# Reading a minibinder's interface with a plasmid stabilization protein

Target, a plasmid stabilization system protein from Planctomycetota: MPRLRYSAASKEDLTEIARFIAKDKPDAARKWVAKLRQRCRLAAKHPDIGDDRSDLGERIRSTYVGSYIIFFRENDDTLEIVRILRGDLEYPFL

Starting binder, 65 residues: QDEEEELEELEEIFMPLMEIYNRRIRRARRRGDAAAARRIERELEELIRRYIDFMFGNEDEDEDD

Predicted structure:
């Protein structure tokens, strides 16, 4: 079974994004959270999905839901969700 | 083991709660009650935080053990 972990920073990212979406579209916020969770679980089962982002850090990969990018990496049989950011913002490991 | 079914049920409950809070916020704003609107907005933020903590807090431990 793949192990999936969410960093503390990614949980704060999730809360902030969900709150931002919910201000105007609560149903979209709920749907976004559900899709995000499904995508993270898929990445844990198939870590090779998504784009290679070694330019941002060793073993960093990315995938996305809508306009939000999920940055993750694999550490010792654990897939860690590192950050979740809007695609039009600066990346965290520059 | 059945946490994923429980999570799906909670998602169905969560949506109506968010709609109720948003309606209360709009009502408070229409009557010019900015203090009530801010209080209800903080309550909604806390609800979302609890939802995120539940959905993502024990992700690896949703399996049997």
């Amino acid at each position: 079974m793949p192990r999936l972990r969410y960093s503390a920073a990614s949980k704060e990212d999730l809360t902030e994004i969900a709150r931002f979406i919910a201000k105007d579209k609560p149903d979209a916020a709920r749907k976004w959270v559900a899709k995000l969770r499904q995508r993270c679980r898929l990445a844990a089962k198939h870590p090779d999905i998504g784009d290679d982002r070694s330019d941002l850090g060793e073993r960093i990969r990315s995938t996305y839901v809508g306009s939000y990018i999920i940055f993750f990496r694999e550490n010792d049989d654990t897939l860690e969700i590192v950050r979740i950011l809007r695609g039009d913002l600066e990346y965290p490991f520059l | 083991q059945d946490e994923e079914e429980e999570l799906e049920e909670l998602e169905e409950i969560f949506m109506p709660l968010m709609e109720i809070y948003n309606r209360r916020i709009r009502r408070a704003r229409r009557r010019g009650d900015a203090a009530a609107a801010r209080r209800i907005e903080r309550e909604l933020e806390e609800l979302i935080r609890r939802y995120i903590d539940f959905m993502f807090g024990n992700e690896d431990e949703d399996e049997d053990d």

The site is a largely helical surface where the target's nonpolar Leu14, Val33 and Leu36 lie among basic residues, including Arg19, Arg30 and Arg37. The binder meets it with two helices followed by an acidic tail.

All structures and binding effects here are computed predictions, not experimental findings. Each variant changes the baseline, the best binder so far, and is compared with it.

## Variant 1

Q: Do phenylalanine 14 to methionine and glutamate 59 to arginine improve or worsen predicted binding?

A: Neither; the pair looks neutral and is dropped. Binder position 14 has no steady target contact either way, and position 59 gives up only a faint touch on target Tyr6.

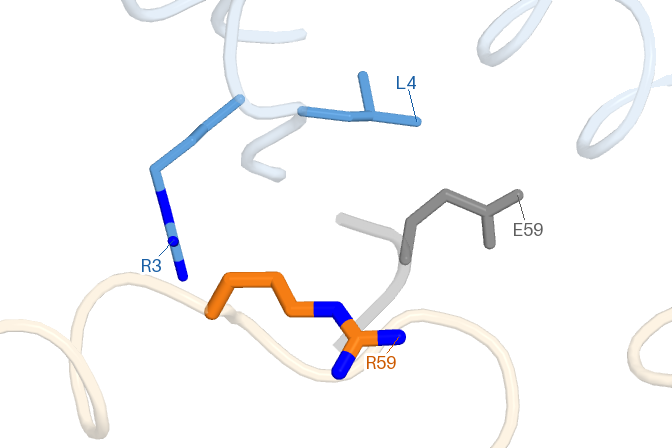
Glutamate 59 to arginine near target Arg3 and Leu4, with the old side chain gray, the new one orange and target residues blue. Throughout, dashed lines are the polar contacts of just the one model drawn; the text follows the consensus of the predictions, so the two can differ.

## Variant 2

Q: Would glutamate 59 to glycine be a step backward?

A: No, the prediction stands still, and so does the baseline. Binder Glu59 only grazes target Tyr6, so glycine probably has little to lose here.

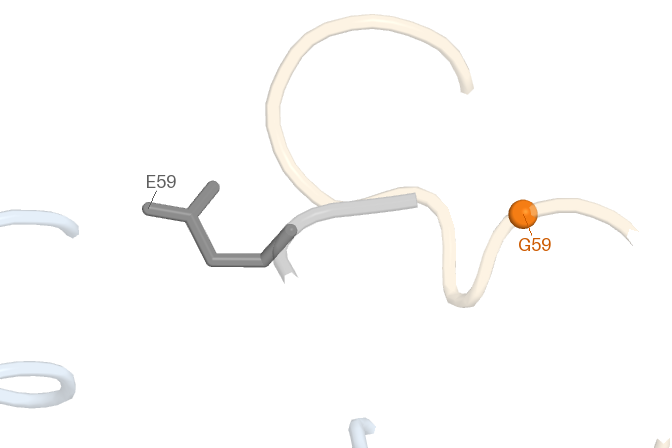
Glutamate 59 to glycine, with no target residue close enough to draw.

## Variant 3

Q: Does isoleucine 48 to valine sacrifice binding strength?

A: No, predicted strength is preserved, and the baseline stays. The smaller side chain, on the binder's second helix, keeps target Arg19 and trades Ala18 for Thr15, apparently an even exchange.

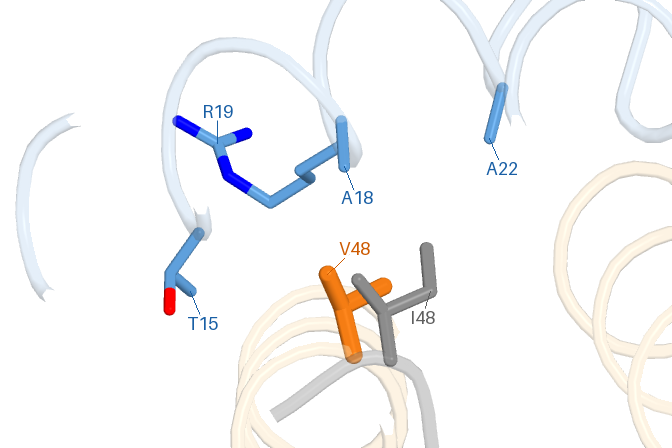
Isoleucine 48 to valine beside target Thr15, Ala18, Arg19 and Ala22.

## Variant 4

Q: What are leucine 7 to arginine and isoleucine 48 to valine likely to do to binding?

A: Likely nothing, so neither is kept. Binder Val48 repeats its exchange. On the first helix, Arg7 lies against target Arg37, which Leu7 only brushed, but their like charges may cancel the benefit.

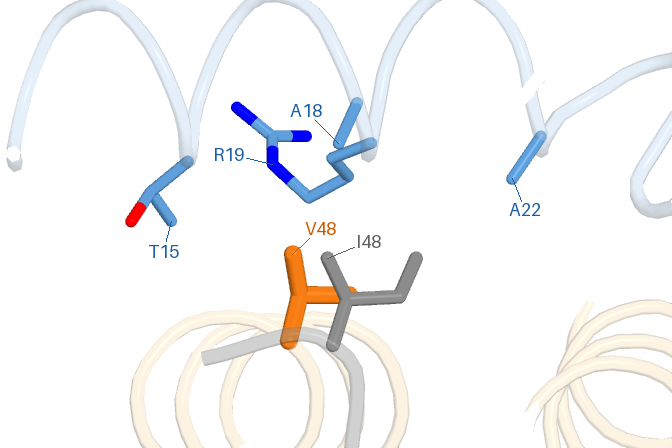
Isoleucine 48 to valine among target Thr15, Ala18, Arg19 and Ala22.

## Variant 5

Q: With glutamate 19 to arginine and glutamate 61 to valine, is predicted binding stronger or weaker?

A: Stronger, and this becomes the baseline. Binder position 19 keeps touching target Pro26. In the tail, where Glu61 had no steady contact, Val61 nestles against target Leu4, Arg41 and Lys45 and forms a backbone hydrogen bond with Pro2. Binder Glu59 bonds likewise with target Leu4. A nonpolar anchor plausibly settles the tail, though neither change is tested alone.

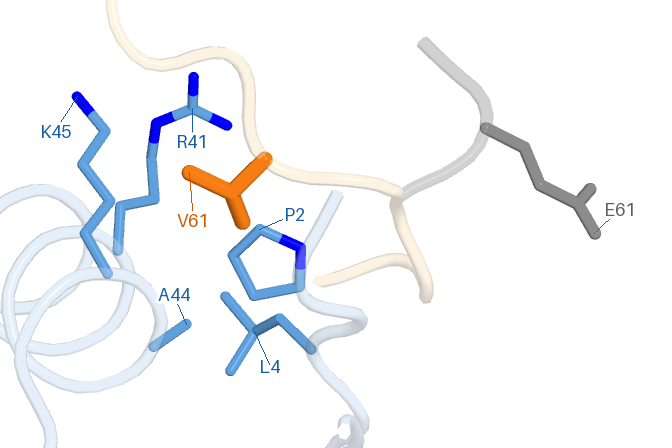
Glutamate 61 to valine with target Pro2, Leu4, Arg41, Ala44 and Lys45.

## Variant 6

Q: Is the target expected to be bound less tightly after leucine 44 to phenylalanine?

A: No, more tightly in the prediction, and the change is kept. Binder Leu44 has no steady contact, whereas Phe44 reaches target Arg19, Ala22 and Lys23. Its ring probably covers alanine and the nonpolar stems of the two basic side chains.

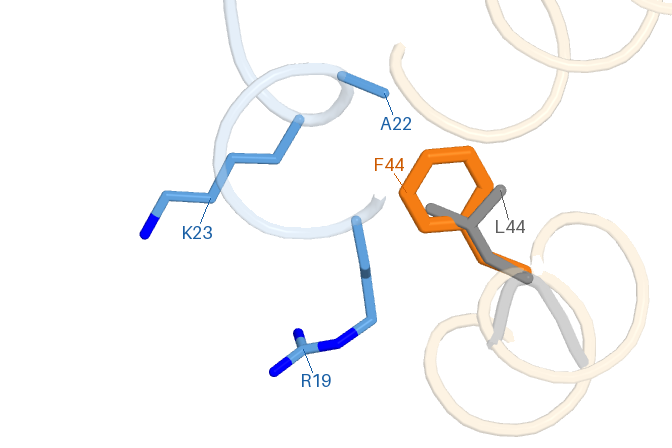
Leucine 44 to phenylalanine beside target Arg19, Ala22 and Lys23.

## Variant 7

Q: Does glutamate 59 to threonine improve or worsen modelled binding?

A: Neither, and the baseline stays. Binder Glu59 now has a backbone bond to target Leu4 and salt bridges to Arg37 and Arg41. Thr59 keeps none of them, so the contacts do not explain the tie.

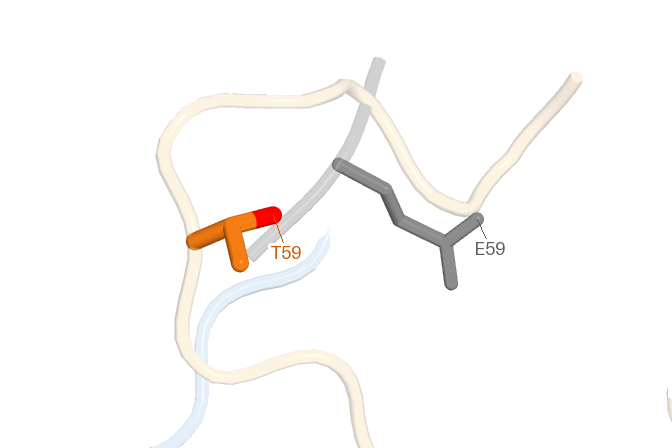
Glutamate 59 to threonine, with no target residue within drawing range.

## Variant 8

Q: Would leucine 7 to arginine, glutamate 12 to aspartate, isoleucine 48 to valine and arginine 49 to lysine be a step backward?

A: No, a predicted step forward, and all four are kept. Binder Asp12, unlike Glu12, forms a salt bridge with target Arg30, as binder Glu11 now does too. Positions 7 and 48 keep their partners, while Lys49 loses Arg49's bridge to target Glu12. Pairing with Arg30 may explain the gain, but no change is isolated.

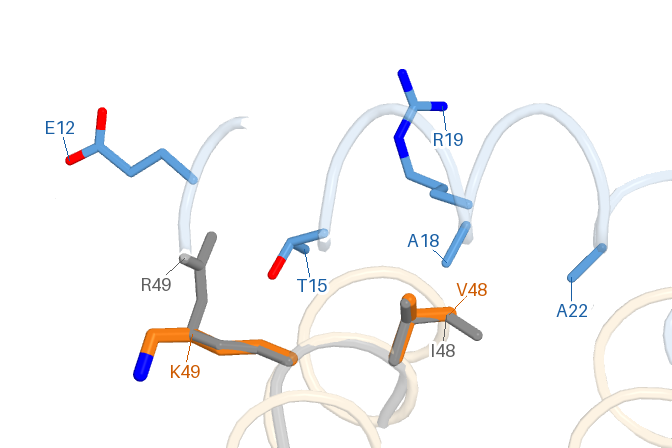
Isoleucine 48 to valine and arginine 49 to lysine near target Glu12, Thr15, Ala18, Arg19 and Ala22.

## Variant 9

Q: Do glutamate 8 to serine, phenylalanine 56 to alanine and asparagine 58 to aspartate sacrifice binding strength?

A: No, computed strength holds, and the baseline stays. Binder position 8 remains peripheral. Ala56 keeps target Tyr6 but loses Phe56's contacts with Lys11, Leu14, Val33, Leu36 and Arg37. New salt bridges from binder Asp58 to target Arg3 and Arg5 may compensate.

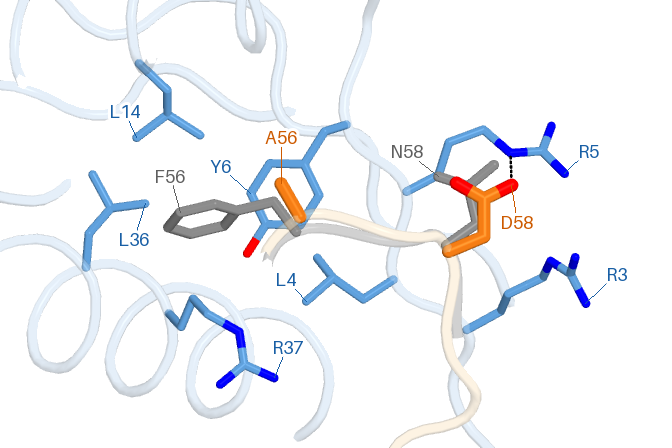
Phenylalanine 56 to alanine and asparagine 58 to aspartate with target Arg3, Leu4, Arg5, Tyr6, Leu14, Leu36 and Arg37.

## Variant 10

Q: What are tyrosine 51 to tryptophan, phenylalanine 54 to valine and asparagine 58 to aspartate likely to do to binding?

A: Likely enhance it, and all three join the baseline. Binder Tyr51 touches target Val33, while the broader Trp51 also covers Ala29 and Arg30. Binder Asp58 keeps asparagine's hydrogen bond to the target's Tyr6 backbone and adds a salt bridge to Arg5. Position 54 stays off the interface. Both wider packing and charge pairing could contribute.

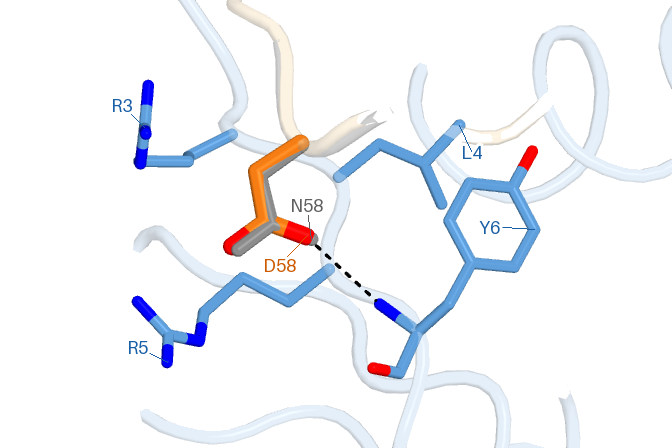
Asparagine 58 to aspartate beside target Arg3, Leu4, Arg5 and Tyr6.

## Variant 11

Q: Pick the word for predicted binding after methionine 55 to leucine, aspartate 60 to proline and glutamate 63 to aspartate: stronger or weaker?

A: Weaker, so the set is dropped. Binder Leu55 loses methionine's contact with target Val33, and Pro60 cannot make aspartate's salt bridge to target Arg3. Position 63 still only skims target Lys45. Either loss, or proline's rigid backbone, could be responsible.

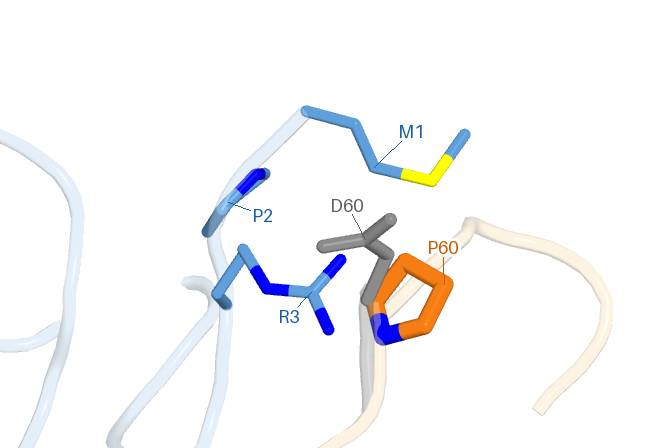
Aspartate 60 to proline near target Met1, Pro2 and Arg3.

## Variant 12

Q: Is the target expected to be bound less tightly after glutamate 59 to glycine on this baseline?

A: Yes, less tightly in the model, and the change is dropped. Binder Gly59 gives up target Leu4, Arg37 and Arg41, and neighboring Asp58 loses its packing against target Arg5. Threonine also shed Glu59's contacts yet was tolerated, so glycine's flexibility may matter. In variant 2, the tail was not yet anchored.

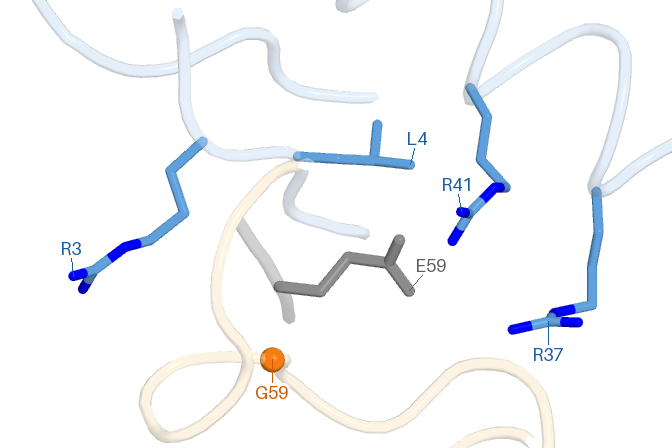
Glutamate 59 to glycine with target Arg3, Leu4, Arg37 and Arg41.

## Variant 13

Q: Do glutamate 8 to methionine and glutamate 63 to aspartate improve or worsen predicted binding?

A: Neither, and the baseline stays. Before and after, these binder positions only skim target Arg30 and Lys45, respectively, which probably explains their tolerance.

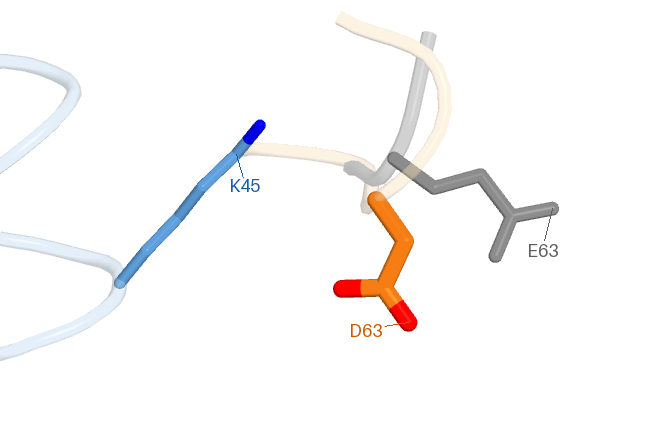
Glutamate 63 to aspartate near target Lys45.

## Variant 14

Q: Would glutamate 8 to asparagine and methionine 55 to tyrosine be a step backward?

A: Yes, predicted binding worsens, and both are dropped. Binder Asn8 loses only a faint contact. Tyr55 touches target Val33 and Arg37 but lacks Met55's backbone hydrogen bond to Arg37, and binder Asp58 loses its bond to target Tyr6. The ring may fit poorly where the helix meets the tail.

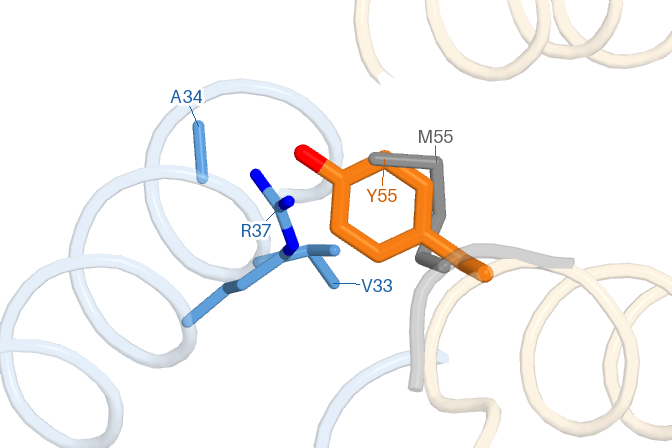
Methionine 55 to tyrosine beside target Val33, Ala34 and Arg37.

## Variant 15

Q: Do aspartate 60 to tryptophan and aspartate 62 to tyrosine sacrifice binding strength?

A: Yes, predicted strength falls sharply, and the baseline stays. The binder's aspartates both touch target Met1, with Asp60 bridging to Arg3 and Asp62 bonding through its backbone to Lys45. In the variant the pose shifts: Trp60 moves to target Tyr6 and Lys11, and Tyr62 has no steady partner. Two bulky, uncharged rings seem ill suited to this basic patch.

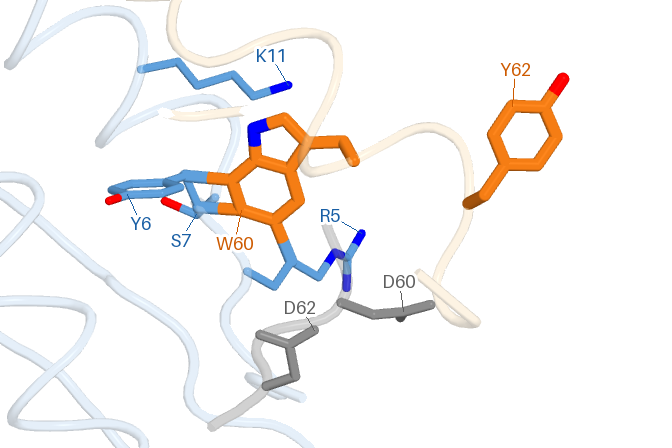
Aspartate 60 to tryptophan and aspartate 62 to tyrosine with target Arg5, Tyr6, Ser7 and Lys11.

## Variant 16

Q: What are glutamate 11 to tyrosine and valine 61 to threonine likely to do to binding?

A: Likely diminish it greatly, so both are dropped. Binder Tyr11 still touches target Arg30 but loses the salt bridge. Thr61 keeps none of valine's contacts with target Pro2, Leu4, Arg41, Ala44 and Lys45. Like Glu61 earlier, it may be too polar for this spot, though the two changes are not separated.

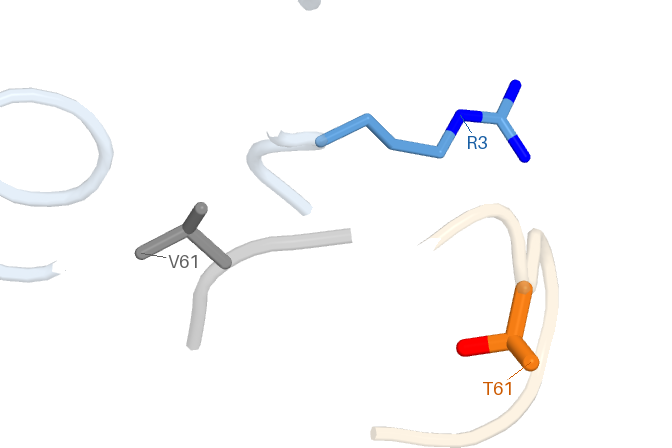
Valine 61 to threonine near target Arg3.

## Variant 17

Q: After glutamate 8 to alanine, glutamate 45 to valine, lysine 49 to leucine and glutamate 59 to proline, is predicted binding stronger or weaker?

A: Far weaker, and the set is dropped. The model cannot place the binder reliably, so new contacts cannot be read. Binder positions 8 and 49 had only faint contacts, but Glu45 bridged to target Arg19, and Glu59 to Arg37 and Arg41. Losing those charges may contribute, as may proline's inability to donate a backbone hydrogen bond.

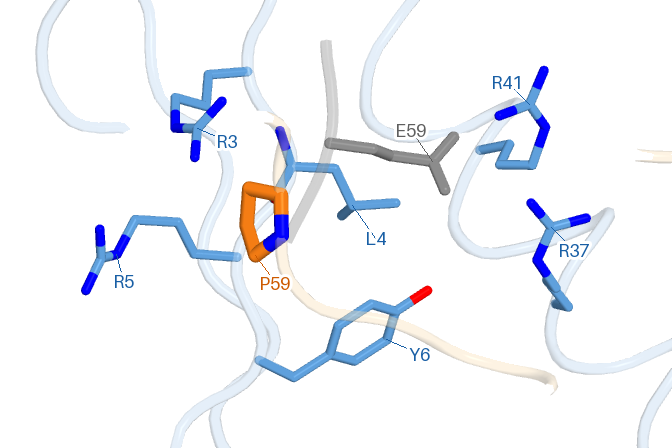
Glutamate 59 to proline, laid onto the baseline's pose with target Arg3, Leu4, Arg5, Tyr6, Arg37 and Arg41.

## The resulting design

The best design is variant 10, which also carries the changes from variants 5, 6 and 8. It is predicted to bind far better than the start, with a confidently modelled interface.

Its sequence: QDEEEEREELEDIFMPLMRIYNRRIRRARRRGDAAAARRIEREFEELVKRWIDVMFGDEDVDEDD

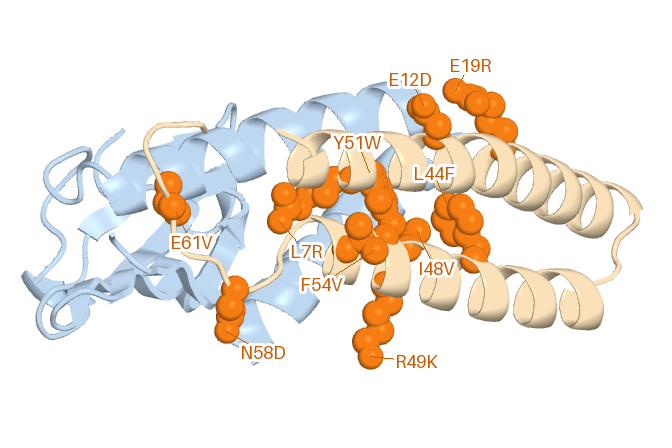
The final complex, with the target pale blue, the binder pale orange and side chains that differ from the start as orange spheres.

## What this target wants

The predictions favor a nonpolar center on and just after the binder's second helix. Phe44, the one gain traced to a single change, covers target Arg19, Ala22 and Lys23. Position 48 accepts isoleucine or valine. Trp51, Ile52, Met55 and Phe56 cover the surface around target Leu14 and Val33, although alanine at 56 is tolerated alongside other changes.

Around that center they favor acidic binder residues facing basic target ones: Glu11 and Asp12 to Arg30, Glu45 to Arg19, Asp53 to Lys11, Asp58 to Arg5, and Asp60 to Arg3. They also favor a tail lying along the target's first residues, held by backbone hydrogen bonds and a small nonpolar side chain at binder position 61.

They disfavor glycine at binder position 59 once the tail is anchored. With less certainty, because the changes come in groups, they disfavor proline at 59 or 60, aromatic rings at 60 and 62, polar residues at 61, and leucine or tyrosine in place of Met55.